Q: What surface does this two-helix minibinder cover on its target, a pyrroline-5-carboxylate reductase family protein from Exiguobacterium?

Target: MNILMVGAGSMSESLVRGWLASGVSPEQITMTNRSDRTRLTALQAELGVQIVDEEDVNAYDIVVLAMQPDGVIPYVQSKTWSTPLLVSVAAHIEPSEIEEASGLPAVCAMPNTPVAYRSGMTGLWFGPETDDTVRETATALFERVGRTAVTYAKTMSAFM

Starting binder: MSKEELMERILELNERWTRKVKKTVKKYNDKGDGDPDDFSKFFKEMKRLKEEVDREFEKMMRAQ

Folding the sequences together gives this model.
Amino acid sequence: MNILMVGAGSMSESLVRGWLASGVSPEQITMTNRSDRTRLTALQAELGVQIVDEEDVNAYDIVVLAMQPDGVIPYVQSKTWSTPLLVSVAAHIEPSEIEEASGLPAVCAMPNTPVAYRSGMTGLWFGPETDDTVRETATALFERVGRTAVTYAKTMSAFM
Amino acid sequence: MSKEELMERILELNERWTRKVKKTVKKYNDKGDGDPDDFSKFFKEMKRLKEEVDREFEKMMRAQ
């Protein structure tokens, strides 16, 4: 299972540290960041993860959108999507917006920084296009770094 | 502080926060009426809880 982390901020780093501590291999994690190459190379040097400049999003099983909220939809619209599970940890973005922009099922998550010590609590919002396999995959991913709490699907779909 | 003491404090923080998050999730799951403001209200409550935990965690890590 290969993960692309888009964005290299503090939440992205915390998640990556937690996943590595849970037994995910560094070779399974690739990070990218459009604006701070120095941070990417520092993270690679410390954590052993892969980094990429021009990512093929369809080469990954999971793409995690960890950029600032106003960058999420423009990033998704800039790509042609076919295969990955989309997970956003960016604030204020509904899963349905990502599904509309990508044509793929999407999950939104709100982790906290104790995920770095596998002691986080992640809120999960499933998009209306998700099935049981997608929901189980996303839940298992965040359960590696703590507990999860699934939000009410009717609340999310009220904006559809 | 030892690694063991740090992990114990982190687990205590997680337990308190977990109870608050689950209570908030249950509140909105039980409501179930499709109120369009519910997502915004729920999100604000979850964000406030996350910010509280992150501040407490950051203080704990600085004291190391």
């Amino acid at each position: 299972m290969n993960i692309l982390m888009v964005g290299a901020g503090s939440m992205s780093e915390s998640l990556v540290r937690g996943w590595l501590a849970s037994g995910v291999s560094p070779e399974q994690i690739t990070m990218t960041n459009r604006s701070d190459r120095t941070r990417l190379t520092a993270l690679q040097a410390e954590l052993g993860v892969q980094i990429v400049d021009e990512e093929d999003v369809n080469a990954y099983d999971i793409v995690v959108l960890a950029m600032q909220p106003d960058g999420v939809i423009p990033y998704v619209q800039s790509k042609t999507w076919s295969t990955p599970l989309l997970v956003s940890v960016a604030a204020h973005i509904e899963p349905s917006e990502i599904e509309e922009a990508s044509g793929l099922p999407a999950v939104c998550a709100m982790p906290n920084t104790p995920v770095a010590y596998r002691s986080g609590m992640t809120g999960l919002w499933f998009g209306p296009e998700t099935d049981d396999t997608v929901r189980e995959t996303a839940t298992a991913l965040f359960e590696r770094v703590g507990r999860t709490a699934v939000t009410y699907a009717k609340t999310m779909s009220a904006f559809m | 502080m030892s690694k063991e003491e740090l992990m114990e404090r982190i687990l205590e923080l997680n337990e308190r926060w977990t109870r608050k998050v689950k209570k908030t999730v249950k509140k909105y799951n039980d409501k179930g009426d499709g109120d369009p403001d519910d997502f915004s209200k729920f999100f604000k409550e979850m964000k406030r809880l996350k910010e509280e935990v992150d501040r407490e965690f950051e203080k704990m890590m600085r004291a190391q």

A: It covers target strands bearing M110, M121 and W125, the neighboring loops, and a helical stretch with T113, P114 and Y117. All structures and binding changes here are computed predictions, not measurements.

Q: What does the binder swap T18S do?

A: T18, in the first helix, rests against target M121. Predicted binding is unchanged. Serine keeps that contact, so the threonine methyl seems dispensable. The starting design remains the current lead.

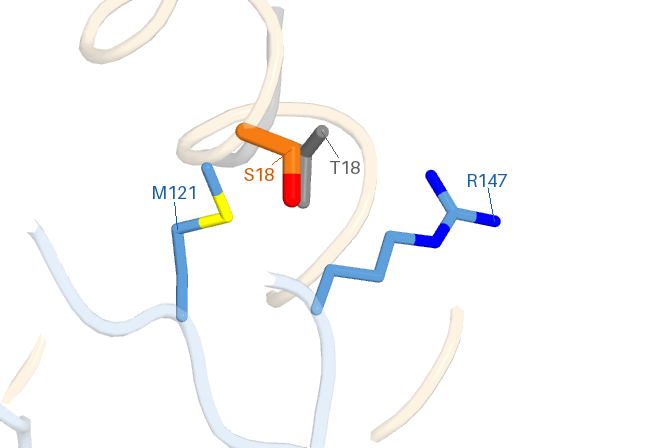
T18S near target M121 and R147, with the old side chain gray, the new one orange and target residues blue. Dashes in these pictures mark polar contacts in a single prediction; only those that persist from model to model count as bonds in the text.

Q: And K47R, in the second helix?

A: K47 only grazes target H92 and M110. Predicted binding is again unchanged, and the swap is dropped. Arginine leans on M110, but binder N29 and F39 lose contacts elsewhere.

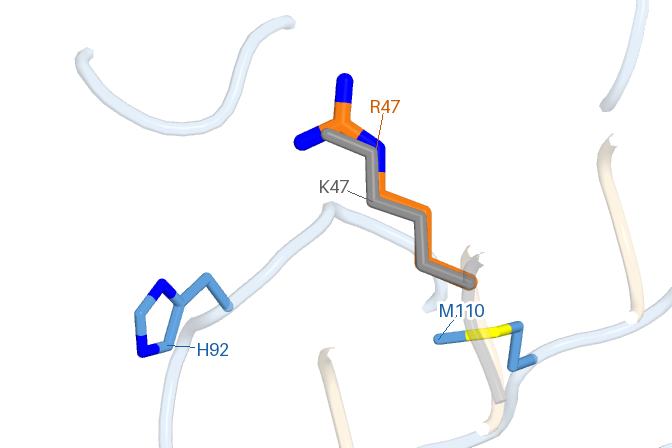
K47R beside target H92 and M110.

Q: What about N14R with V25F?

A: N14 hydrogen-bonds to the backbone of target S119 and G120, while V25 just brushes target A149, V150 and T151. The pair is predicted to improve binding and becomes the current lead. F25 lies against those strand and loop residues and reaches target G123. R14 touches S119 but loses the hydrogen bonds and nears the like-charged target R147. The ring's fuller packing is a plausible cause, though neither swap is isolated.

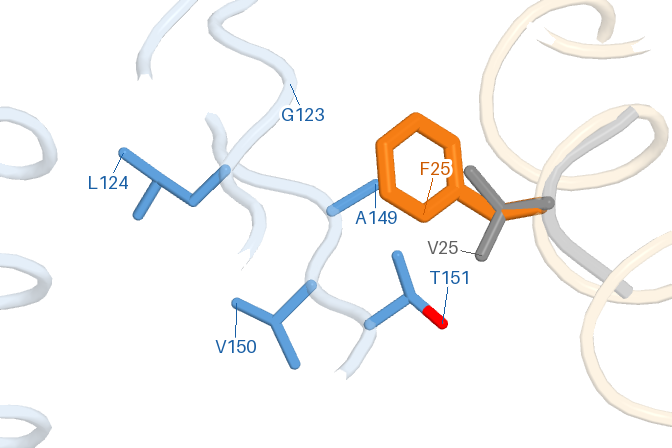
V25F among target G123, A149, V150 and T151.

Q: How do E15R and F25Y fare?

A: E15 forms a salt bridge with target R147, and F25 covers the patch just described. Predicted binding is greatly reduced, and no reliable complex emerges. Reversing the charge could repel R147, or the added hydroxyl could crowd the patch.

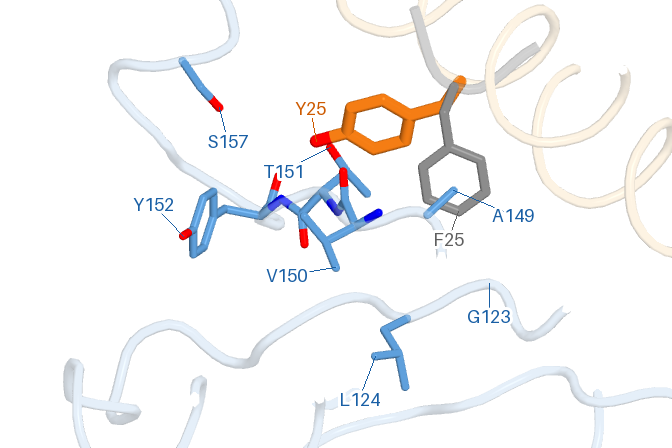
F25Y, overlaid on the earlier complex, near target G123, A149, V150 and T151.

Q: What happens with F57H?

A: F57, in the second helix, sits against target T113, P114 and Y117. The swap is predicted to impair binding severely, leaving the binder's placement uncertain. Histidine is smaller and more polar, probably a poor partner for the proline and tyrosine rings.

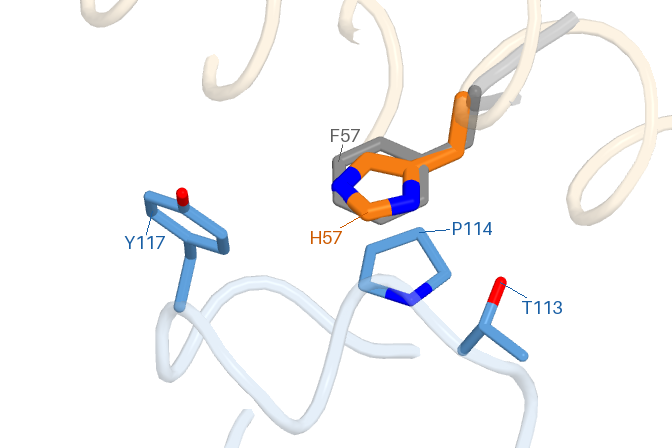
F57H, overlaid on the earlier complex, by target T113, P114 and Y117.

Q: And M46T?

A: M46 meets target M110 midway along the second helix. Predicted binding is sharply reduced, with no dependable arrangement of the chains. Short, branched threonine likely lacks methionine's nonpolar reach, and it suits helices less well.

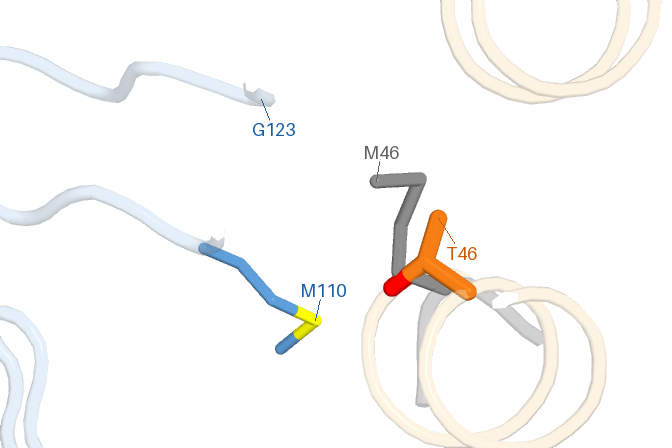
M46T, overlaid on the earlier complex, near target M110 and G123.

Q: What if V53S accompanies F57H?

A: V53 contacts target N112 and P114, beside F57's site. Predicted binding is reduced, and the docking is unreliable. Both swaps make the cover over P114 more polar. The drop is milder than with F57H alone, but such uncertain structures cannot show that serine compensates.

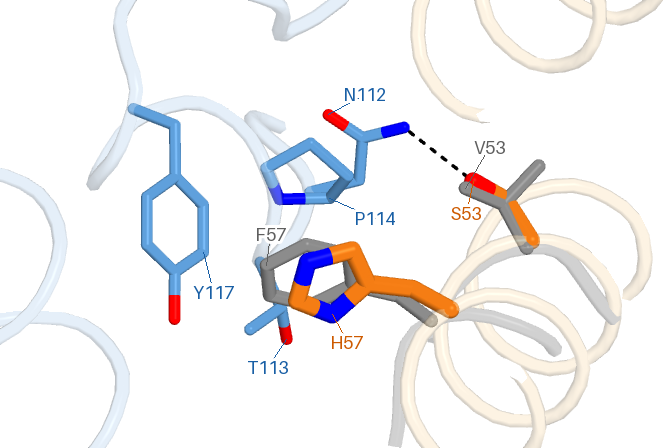
V53S and F57H around target N112, T113, P114 and Y117.

Q: How about W17T with T18S?

A: W17 lies against target N112 and M121, and T18 against M121 and R147. Predicted binding is greatly improved, making this the current lead. Both smaller residues still touch M121. Binder K50 gains contact with N112, and the backbone of binder G32 hydrogen-bonds to target K154. Removing the bulky tryptophan may let the helices settle better. T18S was neutral earlier, which hints at W17T, although that swap never appears alone.

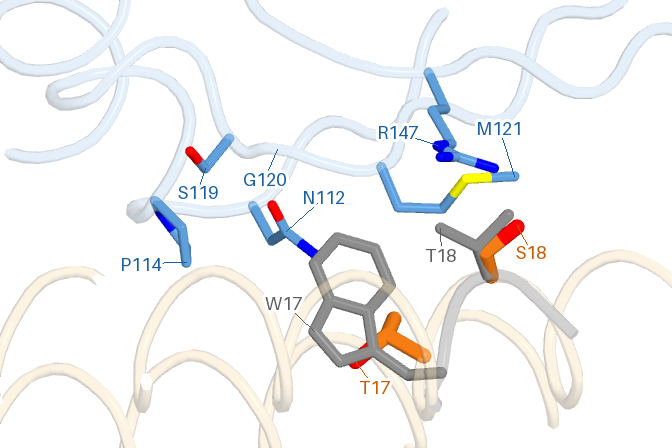
W17T and T18S near target N112, M121 and R147.

Q: What does F39Y do?

A: F39, early in the second helix, rests on target E94 and W125. The swap is predicted to impair binding. Tyrosine keeps both partners, but binder Y28 and G32 lose their hold on target K154. The hydroxyl may nudge this end of the binder out of place.

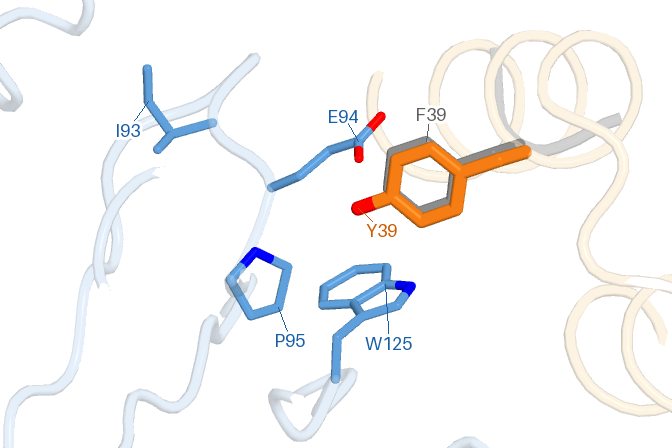
F39Y beside target E94 and W125.

Q: And I10L with R14N?

A: I10 touches target Y117, and R14 lies along target S119 and R147. Predicted binding is heavily reduced, and the model finds no convincing fit. Leucine may meet Y117 less snugly, or asparagine may cover too little surface now that W17 is gone.

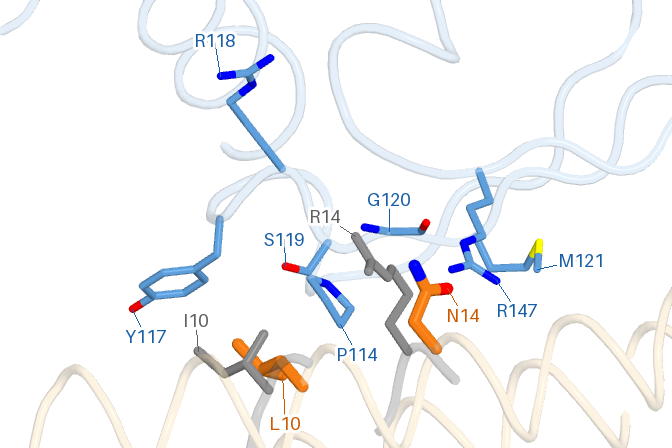
I10L and R14N near target Y117, S119 and R147.

Q: What about L11M with K22G?

A: L11 skims target S119, while K22 leans on target M121 near R147. Together they are predicted to impair binding strongly, and the complex is poorly defined. Glycine removes the side chain and tends to loosen helices, perhaps outweighing any relief of charge repulsion. The share due to L11M is unknown.

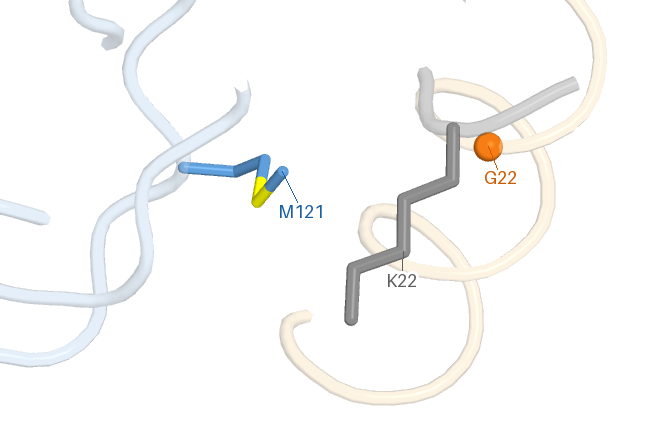
K22G, overlaid on the earlier complex, beside target M121.

Q: How do L6Q and D38S fare?

A: Neither L6 nor D38 consistently touches the target. Predicted binding is reduced. The new residues make no lasting contact either, though binder M7 slips off target Y117. The contacts leave this result largely unexplained.

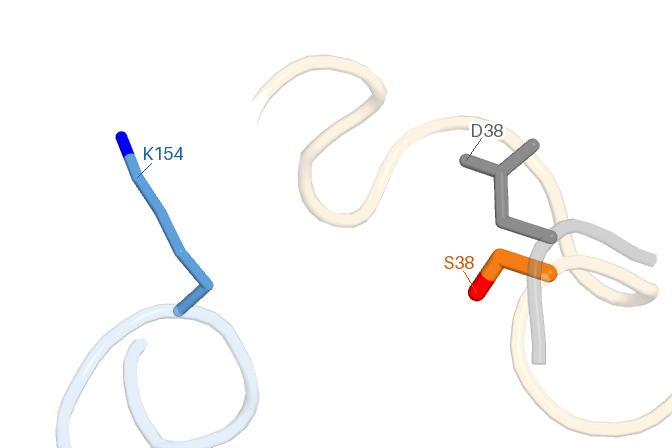
D38S with target K154.

Q: And F39Y with F57T?

A: F39 covers target E94 and W125, and F57 covers target T113, P114 and Y117. Predicted binding is greatly reduced, with no trustworthy placement. F39Y alone costs less, so losing the ring at 57 probably adds to the damage.

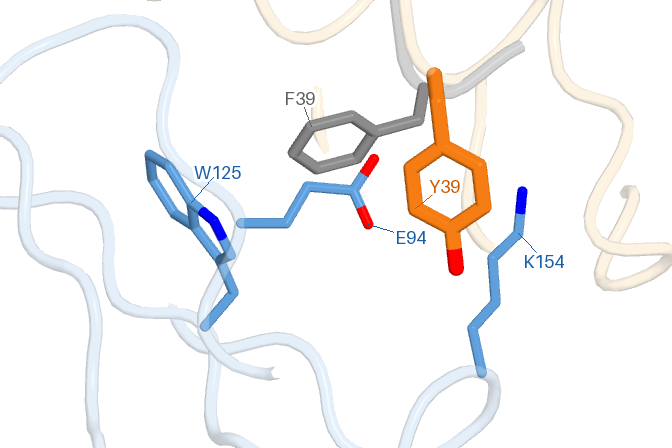
F39Y, overlaid on the earlier complex, near target E94, W125 and K154.

Q: What happens with L11H and M46V?

A: L11 has only glancing contact with target S119, and M46 presses on target M110. The pair is predicted to impair binding badly, leaving the interface unresolved. Valine is short and branched like threonine, suggesting that position 46 needs length as well as nonpolar character, but L11H may contribute.

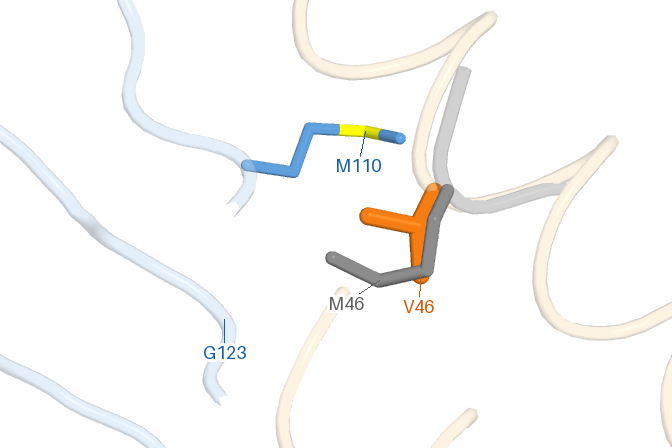
M46V, overlaid on the earlier complex, near target M110 and G123.

Q: What about D54S?

A: D54 touches target N112 and hydrogen-bonds to both the backbone and side chain of target T113. Predicted binding is steeply reduced, and no clear docking remains. Serine, shorter and uncharged, probably cannot reproduce the carboxylate's grip.

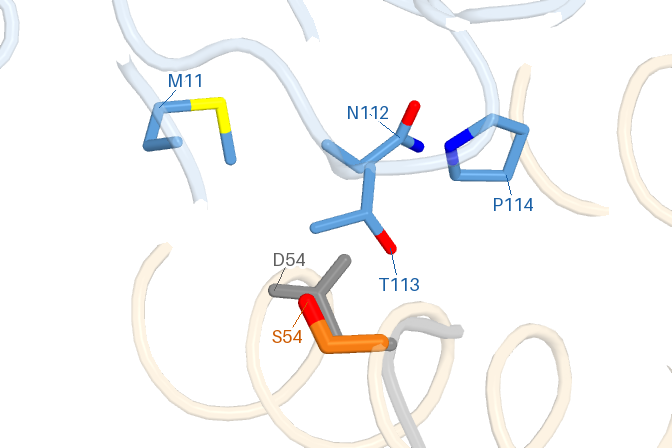
D54S, overlaid on the earlier complex, by target N112, T113 and P114.

Q: And R14L?

A: R14 contacts target S119 and R147, placing two positive charges close together. Predicted binding is improved, and this design becomes the current lead. Leucine keeps both contacts and adds target M121. It likely gains by removing repulsion while extending the nonpolar packing.

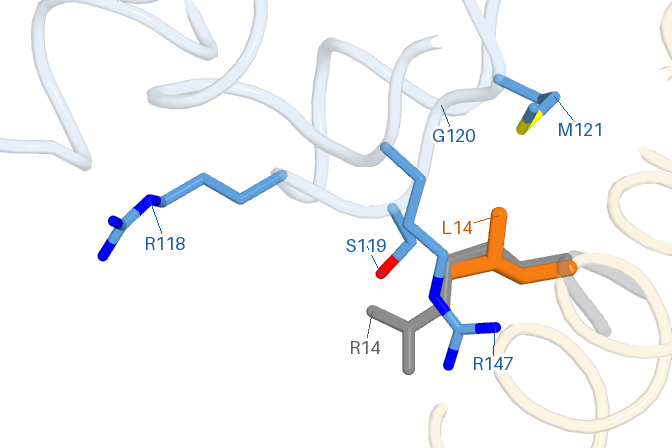
R14L among target S119, M121 and R147.

Q: What does F57H do in this background?

A: F57 still lies against target T113, P114 and Y117. Predicted binding is once more greatly reduced, with the binder's position in doubt. The site appears to need its nonpolar ring even with L14 present.

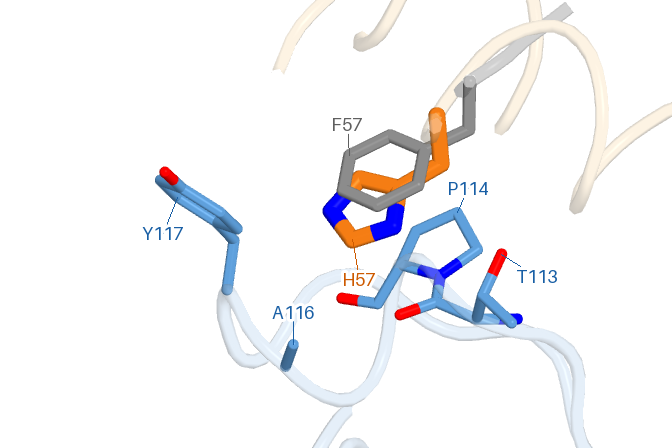
F57H, overlaid on the earlier complex, near target T113, P114 and Y117.

Q: How does F39Q fare?

A: F39 sits on target E94 and W125. The swap is predicted to impair binding. Glutamine hydrogen-bonds to target Y152 instead, and the binder shifts. Despite other new contacts, binder S18 leaves target M121, and binder F25 leaves target G123 and A149. Polar gains apparently fail to repay the lost packing.

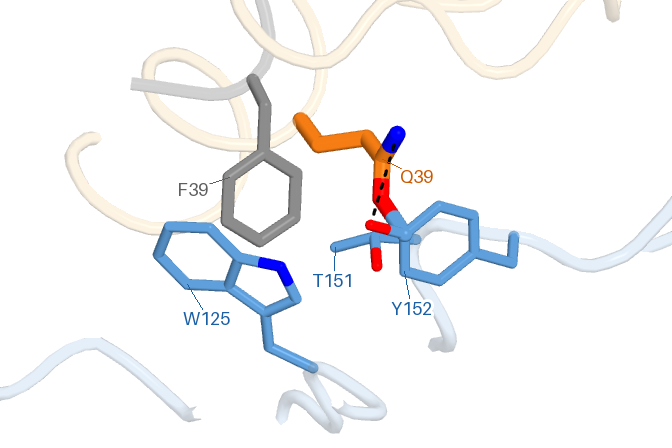
F39Q near target W125, T151 and Y152, with the old binder overlaid on the new arrangement.

Q: Which design is best overall?

A: It is the one carrying N14L, W17T, T18S and V25F. Its modelled interface is confident, and predicted binding is greatly improved over the start.

Final binder: MSKEELMERILELLERTSRKVKKTFKKYNDKGDGDPDDFSKFFKEMKRLKEEVDREFEKMMRAQ

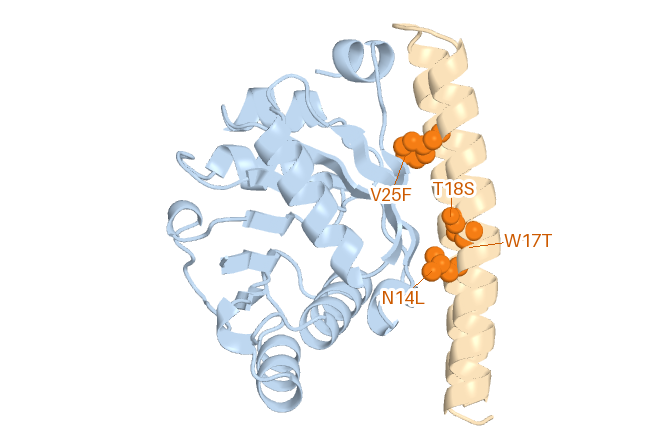
The final complex, with the target pale blue, the binder pale orange and changed side chains as orange spheres.

Q: What does this target want from a binder?

A: On the binder's second helix, the predictions favor phenylalanine at 39 against target W125, a long nonpolar side chain at 46 against target M110, aspartate at 54 bonding to target T113, and phenylalanine at 57 over target P114 and Y117.

On the first helix, they favor leucine at 14 and small residues at 17 and 18 around target M121, phenylalanine at 25 over target G123 and A149 to T151, and keeping E15 paired with target R147. Apart from leucine at 14, these preferences rest on paired swaps.

They disfavor more polar replacements for F39 and F57, shorter side chains at 46 and 54, and probably tryptophan at 17, glycine at 22 and added positive charge near target R147.